A tryptophan, the only one in the target's sequence, lies in a short helical stretch flanked by loops and strands. This patch is the site addressed here, on a 2Fe-2S iron-sulfur cluster-binding protein from an unclassified Microbulbifer. The binder is an antibody Fv. Every structure and every effect described comes from computer prediction, and none has been measured.

Target sequence: MEIQVKTREGESQSIEVESGSNLMQVLSEDFDVAGTCGGSASCGTCHIYLNATWTQILGEQTEDESYMLEALADMVEVRPGSRLACQITLCEEHCGLQLELAPEV

Starting Fv: VH: QVQLVQSGAEVRKPGASVKVSCKASGDSFSSYIISWVRQAPGQGLEWMGSILVSLEDTAYAQKFQGRVTITADESTSTAYMELSSLRSEDTAIYYCARVNVKILGLDSWGKGTLVTVSS VL: DIQMTQSPSTLSASIGDRVTITCRASEGVLFFLAWYQQKPGKAPKLLIYKADNLDSGAPSRFSGSGSGTDFTLTISSLQPDDFATYYCQQLLLEPYTFGGGTKLEIK

Predicted complex (target, then binder):
Amino acid sequence: MEIQVKTREGESQSIEVESGSNLMQVLSEDFDVAGTCGGSASCGTCHIYLNATWTQILGEQTEDESYMLEALADMVEVRPGSRLACQITLCEEHCGLQLELAPEV
Amino acid sequence: QVQLVQSGAEVRKPGASVKVSCKASGDSFSSYIISWVRQAPGQGLEWMGSILVSLEDTAYAQKFQGRVTITADESTSTAYMELSSLRSEDTAIYYCARVNVKILGLDSWGKGTLVTVSS
Amino acid sequence: DIQMTQSPSTLSASIGDRVTITCRASEGVLFFLAWYQQKPGKAPKLLIYKADNLDSGAPSRFSGSGSGTDFTLTISSLQPDDFATYYCQQLLLEPYTFGGGTKLEIK
Repeated sequence: MEIQVKTREGESQSIEVESGSNLMQVLSEDFDVAGTCGGSASCGTCHIYLNATWTQILGEQTEDESYMLEALADMVEVRPGSRLACQITLCEEHCGLQLELAPEV
Repeated sequence: QVQLVQSGAEVRKPGASVKVSCKASGDSFSSYIISWVRQAPGQGLEWMGSILVSLEDTAYAQKFQGRVTITADESTSTAYMELSSLRSEDTAIYYCARVNVKILGLDSWGKGTLVTVSS
Repeated sequence: DIQMTQSPSTLSASIGDRVTITCRASEGVLFFLAWYQQKPGKAPKLLIYKADNLDSGAPSRFSGSGSGTDFTLTISSLQPDDFATYYCQQLLLEPYTFGGGTKLEIK
């Protein structure tokens, strides 16, 4: 399946991903996404922005994710569509997912 | 089926503002994404912006940035679009429509609100 | 912004004709394309979603095809009720732009 990534430089790139993949792991292979905390929602290095459509499709932030995003708000813009990619497991209904990489912290 | 009932026609002078309402039927309004689309006489459809109601997450076409404000009131199941600093070129029918995220399309439309801007 | 170019802008056809309307995106939109029908004085009506899926309220003579940048709407046998203006819309990236429309007229 295919997803669209808008880089921090504003360029959009399409990448092929497998259903069941962790989004942070996918992004760490081709982009500057460190994945430092290994997916525990404790570091914020996998911060992404979603538009309203994908926010609605992907559902609510986890409690740990929400806490971490609140802590990041002093260092980087946190939007209604902010997510931590490590908290997202890709599936077939996510084909065509669009995301923007948030600034590094 | 979602029904969207829009407010009536408006007449304004240049420089004024207008606020159009869009009342949704049903009890799932908080989950809606409402788009606003306008159509000038004899012209095509133009996407203006949208709101995800539950998060008040708005997006605007750059052409309208700074003049358009899209809001929603969950207690009345009503979305609003306000356009300021009106010009004669803003004379159009203004539609609200629901984005259905399962199909990715505007599957329910209001009947439109004619806004006429004239001196 | 993704520009959507429809062609032709006006099309004259007779009842029973096979009609094809095209829509081209300035950059790839995958399958995120919808088609709408609009009759004078009425709101647009969804016909096709995700490029090739017929909406439940649309007649089976309508079909869509394409992906990426090039899309078509086909009416297999034109009926009197089909004389209208048709719009495509991409739904991949905000702003969710429309094509300029194709007015289908009775020859």

Residues are numbered sequentially along each chain, without an antibody numbering scheme. H: marks the heavy chain and L: the light chain, and target residues have no prefix.

At the start, the heavy chain meets the target's helix through H:I33, H:L52 and H:V101, while H:L55 and H:D57 rest against loop residue P80. On the light chain, L:F31 touches C95, L:F32 covers W54 and G96, and L:L92 and L:L93 lie against Q98. L:Y96 hydrogen-bonds to N51 and T53. Each round is built on, and compared with, the best design so far, called the working design.

Round 1. How would binding to the target shift if the binder took on H:V101T/L:L93F?

Result: It is predicted to strengthen. In CDR-H3, threonine keeps valine's branched shape and its contacts with T53, Q56 and I57, and adds a hydrogen bond to Q56. In CDR-L3, phenylalanine offers Q98 a flat ring in place of leucine. Nearby, L:F32 gains contact with C95 and L:L92 with G96. Either replacement could account for the gain, and both enter the working design.

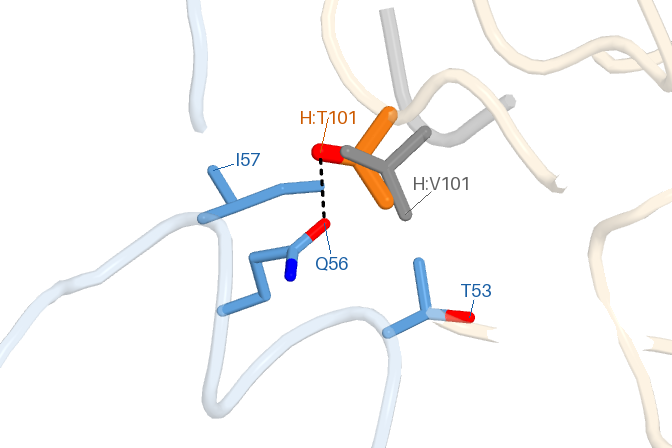
H:V101T beside T53, Q56 and I57, with the old side chain in gray, the new one in orange and target residues in blue. Throughout, dashed lines are the polar contacts of just the one model drawn; some don't hold up in repeat predictions, and the text doesn't count them.

Round 2. How would you characterise the effect of H:Y32R/H:T101N on binding?

Result: Unfavourable, as predicted binding suffers. H:Y32 in CDR-H1 has no steady contact with the target, and arginine there only grazes Q56. Asparagine at H:101 still hydrogen-bonds to Q56 but no longer nestles against it. L:F32 loses C95, although the L:L92 backbone gains a bond to Q98. Poorer packing or the added charge may be responsible, and neither replacement is kept.

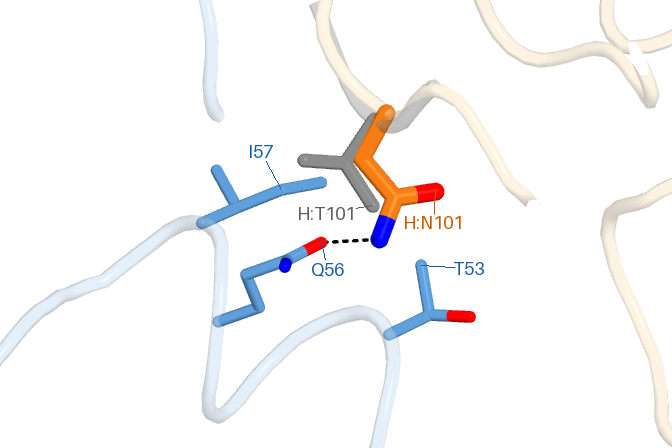
H:T101N with target residues T53, Q56 and I57.

Round 3. Is the H:D57Y variant better than, worse than or the same as the working design?

Result: Better, by prediction. Aspartate at this CDR-H2 position touches only P80. Tyrosine spreads across L50, N51, A52, P80 and G81, and hydrogen-bonds to the L50 backbone. H:L52 trades A52 for Q56, and H:T101 gives up its T53 contact and its bond to Q56. A neutral ring probably suits this uncharged patch better than a carboxylate, which is costly to shield from water. H:Y57 is carried forward.

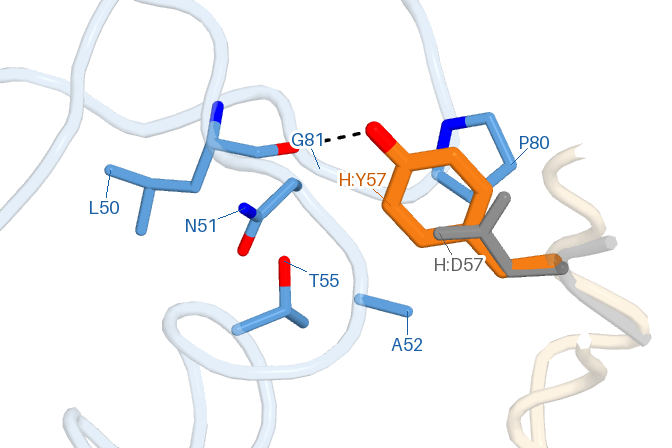
H:D57Y among L50, N51, A52, T55, P80 and G81.

Round 4. Can L:L92I be regarded as beneficial for engaging the target?

Result: No, it is expected to make little difference. Leucine in CDR-L3 lies against G96, whereas isoleucine makes a backbone hydrogen bond to Q98. Meanwhile L:F32 loses W54, and L:Y96 loses its bond to N51. The gain and the losses may roughly cancel. L:L92 stays.

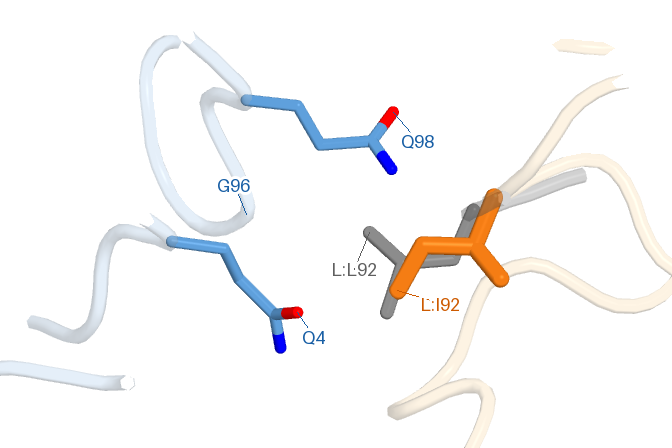
L:L92I near Q4, G96 and Q98.

Round 5. How does H:Y57L/L:E94Q alter the way the binder recognises the target?

Result: Predicted recognition is about the same. Leucine keeps only A52 and P80 from tyrosine's footprint and lacks the bond to L50. H:L52 moves back from Q56 to A52, and H:T101 recovers its T53 contact and Q56 bond. In CDR-L3, glutamate at L:94 brushes N51 and A52, and glutamine brushes just N51. A smaller hydrophobic residue seems tolerable at H:57, though the second replacement could mask a cost. The pair is not adopted.

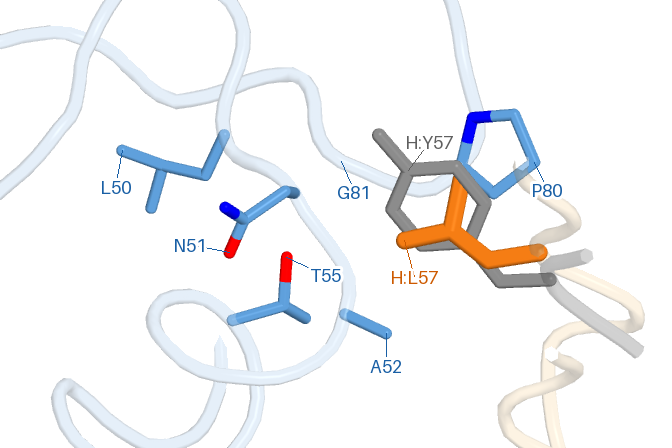
H:Y57L with L50, N51, A52, T55, P80 and G81.

Round 6. How would binding shift if the binder took on H:S31G/L:Y96F?

Result: It would probably not shift much. In the working design, H:S31 in CDR-H1 hydrogen-bonds to Q56 through its backbone, and glycine does the same. Phenylalanine at L:96 lacks the hydroxyl that bonds to N51 and T53, and it makes only faint contact with them. These bonds may be worth little overall, since such polar groups can also bond to water. The working design is unchanged.

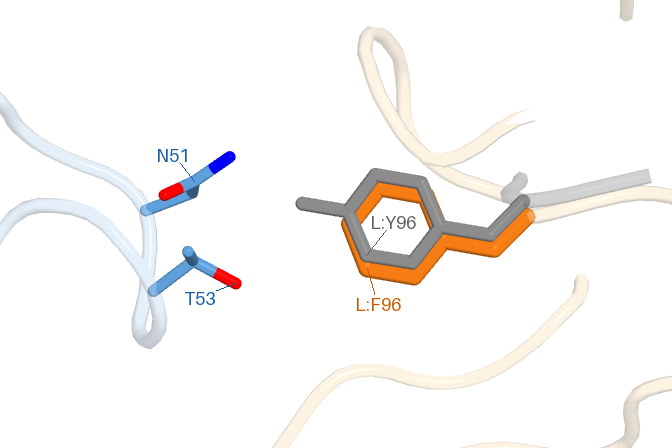
L:Y96F next to N51 and T53.

Round 7. How would you characterise the effect of H:S31L on binding?

Result: Neutral, with predicted binding essentially unaltered. Leucine preserves the backbone bond to Q56 and adds no contact. Serine, glycine and leucine all support this bond, which suggests that the side chain matters little here. H:S31 remains.

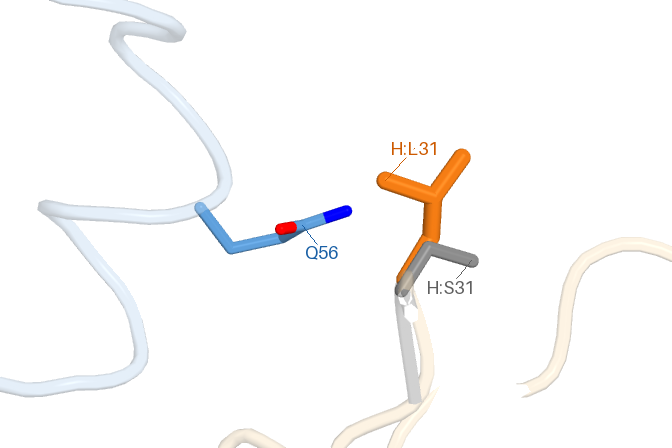
H:S31L alongside Q56.

Round 8. Is the H:L55Q variant better than, worse than or the same as the working design?

Result: Worse, according to the prediction. Glutamine in CDR-H2 still rests on P80, and H:Y57 gains T55, but the backbone bond from H:S31 to Q56 disappears. Proline's nonpolar ring gives an amide nothing to hydrogen-bond with, so leucine is plausibly the better partner. The lost bond may also contribute. H:L55 is retained.

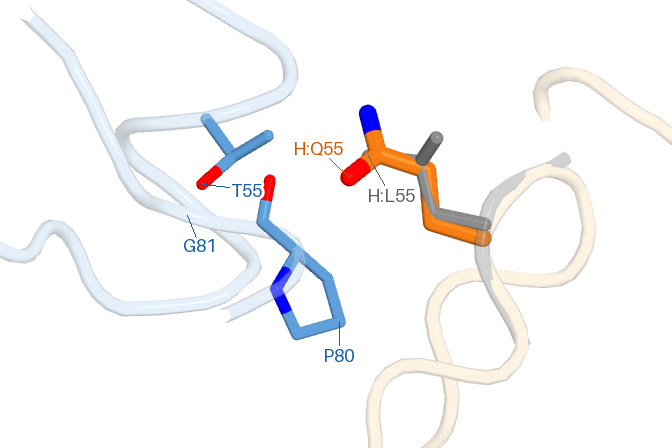
H:L55Q near T55, P80 and G81.

Round 9. Can H:Y57F be regarded as beneficial for engaging the target?

Result: No, it is predicted to be inconsequential. Phenylalanine covers L50, N51, A52, P80 and G81 as tyrosine does, without the bond to the L50 backbone. H:L55 also slips off P80. The value of tyrosine therefore seems to lie mainly in its nonpolar ring, with little owed to the hydroxyl. The working design keeps H:Y57.

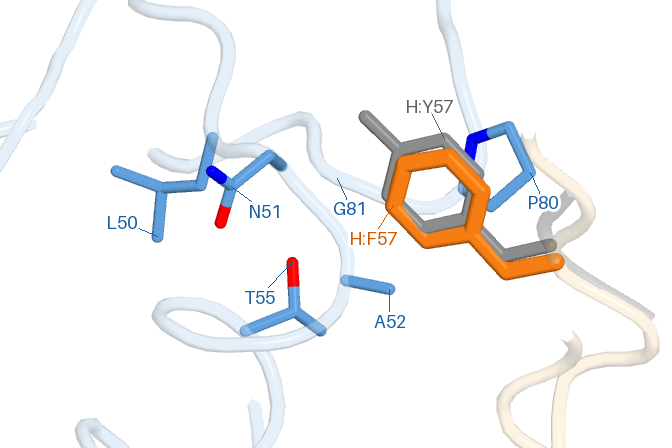
H:Y57F against L50, N51, A52, T55, P80 and G81.

Round 10. How does H:Y57F/H:L104P alter the way the binder recognises the target?

Result: Modelled recognition is largely unchanged. Phenylalanine again covers the patch without bonding to L50, and now reaches T55 too. H:L104 in CDR-H3 only skims T53 and I57, and proline makes no steady contact. H:T101 regains T53 and swaps packing against Q56 for a hydrogen bond to it, while L:F32 loses W54. Since H:Y57F alone is neutral, H:L104 appears to contribute little here. Neither replacement is taken up.

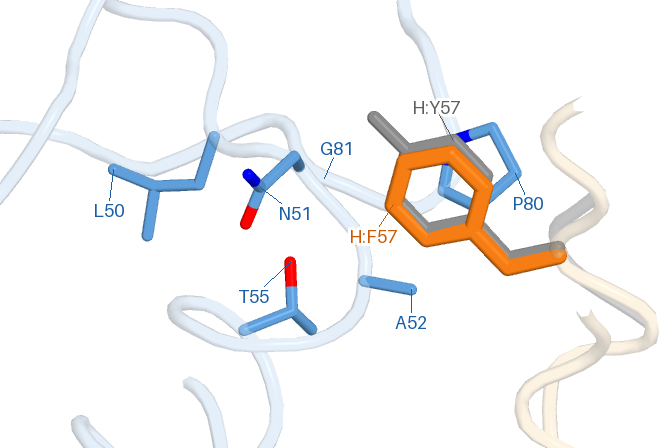
H:Y57F, from the paired variant, with L50, N51, A52, T55, P80 and G81.

Round 11. How would binding shift if the binder took on H:Y57D/L:F93L?

Result: It would likely weaken sharply. Both positions return to their starting residues. Aspartate touches only P80, giving up the rest of tyrosine's footprint and the L50 bond, and H:L52 returns from Q56 to A52. Leucine at L:93 still meets Q98. Round 3 suggests that losing tyrosine explains at least part of the drop, but the share due to L:F93L is unknown. Both reversions are discarded.

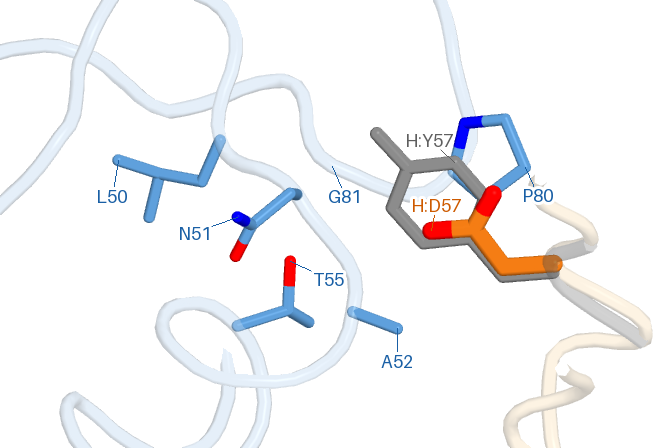
H:Y57D facing L50, N51, A52, T55, P80 and G81.

Round 12. How would you characterise the effect of H:Y57R on binding?

Result: Strongly unfavourable, as predicted binding falls a long way. Arginine keeps a hydrogen bond to the L50 backbone and touches N51 and A52, but no longer packs against L50, P80 or G81. H:L52 loses Q56, while H:T101 regains T53. The bond evidently cannot make up for putting a flexible, charged side chain where a nonpolar one fits. H:Y57 stays in place.

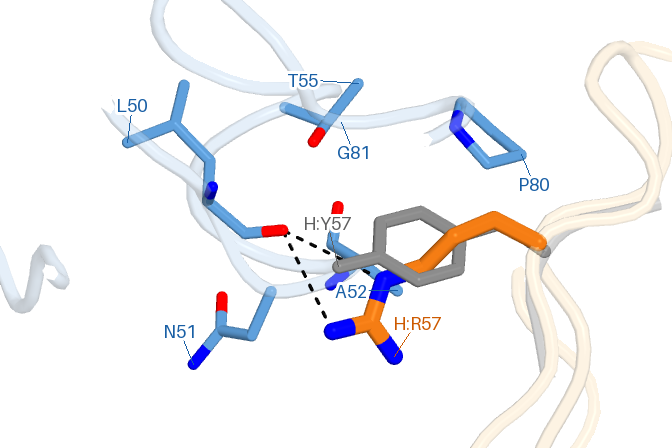
H:Y57R with L50, N51, A52, T55, P80 and G81.

Round 13. Is the H:Y57W variant better than, worse than or the same as the working design?

Result: Far worse, by prediction. Tryptophan contacts N51, A52, T55, P80 and G81 but loses L50 altogether. H:L55 leaves P80, H:L52 exchanges T55 for A52, and L:Y96 loses its N51 bond, while L:L30 picks up Q4. Phenylalanine and leucine do without the L50 bond at no evident cost, so the likelier problem is a double ring too bulky to sit here without disturbing its neighbours. The replacement is dropped.

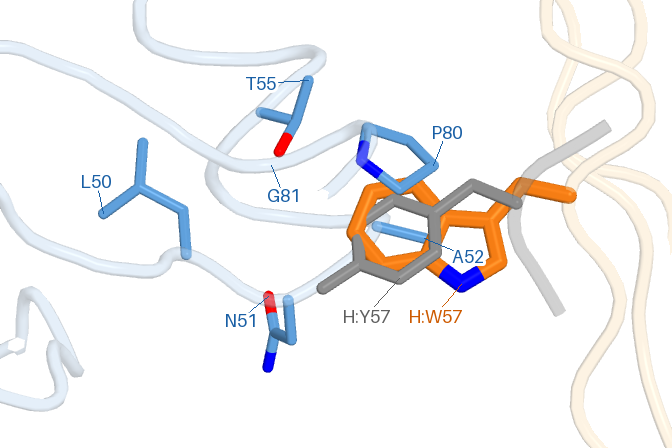
H:Y57W among L50, N51, A52, T55, P80 and G81.

Round 14. Can H:V99L be regarded as beneficial for engaging the target?

Result: Yes, it is predicted to be beneficial. Valine at this CDR-H3 position has no steady contact with the target, and the longer leucine just reaches T53. So light a touch does not explain the gain well. Leucine might fill space at the base of the loop and steady it, but that is conjecture. H:L99 joins the working design.

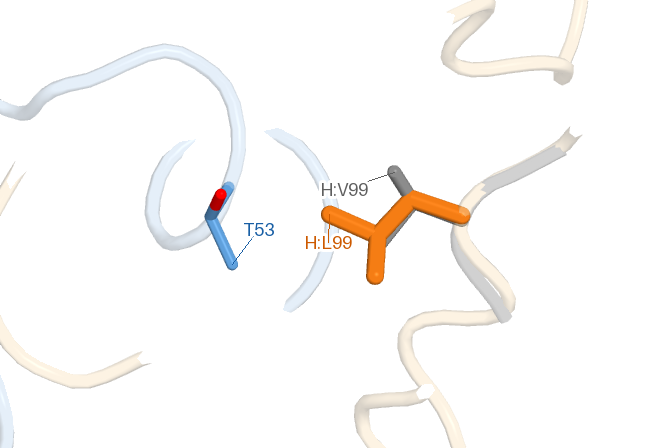
H:V99L near T53.

Round 15. How does H:T101R/L:F32Y alter the way the binder recognises the target?

Result: Predicted recognition worsens. Arginine at H:101 keeps Q56 but loses I57, which H:L104 now contacts. In CDR-L1, tyrosine at L:32 hydrogen-bonds to the C95 backbone but gives up phenylalanine's packing on W54, C95 and G96. Both replacements sacrifice nonpolar contact, so either or both could cause the decline. Neither is kept.

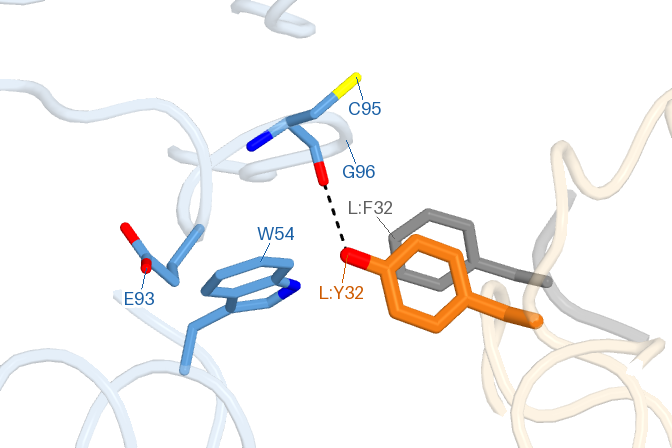
L:F32Y with target residues W54, E93, C95 and G96.

The best design overall is the one from round 14, carrying H:D57Y/H:V99L/H:V101T/L:L93F. It is predicted to bind far better than the starting Fv, and its interface is modelled with confidence.

Final Fv: VH: QVQLVQSGAEVRKPGASVKVSCKASGDSFSSYIISWVRQAPGQGLEWMGSILVSLEYTAYAQKFQGRVTITADESTSTAYMELSSLRSEDTAIYYCARLNTKILGLDSWGKGTLVTVSS VL: DIQMTQSPSTLSASIGDRVTITCRASEGVLFFLAWYQQKPGKAPKLLIYKADNLDSGAPSRFSGSGSGTDFTLTISSLQPDDFATYYCQQLLFEPYTFGGGTKLEIK

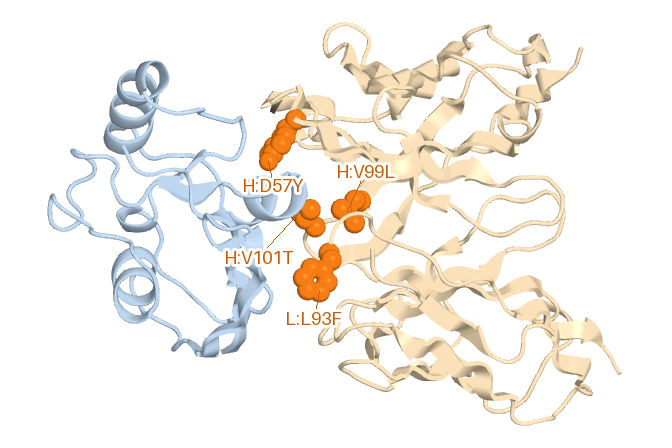
The final complex, with the target in pale blue, the binder in pale orange and the side chains that differ from the start as orange spheres.

What does this target want from a binder? The predictions favour well-fitted, uncharged side chains, most clearly at H:57, which covers L50, N51, A52, P80 and G81. Tyrosine and phenylalanine serve about equally there, and leucine seems tolerated. Aspartate, arginine and the oversized tryptophan are the ones to avoid. Next to it, H:L52 lies against T55 and Q56, and P80 is better matched by leucine than by glutamine at H:55.

Along the helix, the predictions favour leucine over valine at H:99. They also point to a compact threonine at H:101, against Q56 and I57, and to phenylalanines at L:32, over W54, C95 and G96, and at L:93, against Q4 and Q98. The evidence for these three is weaker because each was changed only in pairs. Variants with asparagine or arginine at H:101, or tyrosine at L:32, all fare worse.

There appears to be more freedom at H:31, which binds through its backbone, and in the replacements tried at H:104, L:92, L:94 and L:96. Across the site, the predictions favour keeping close nonpolar packing, and give little reason to trade it for a hydrogen bond.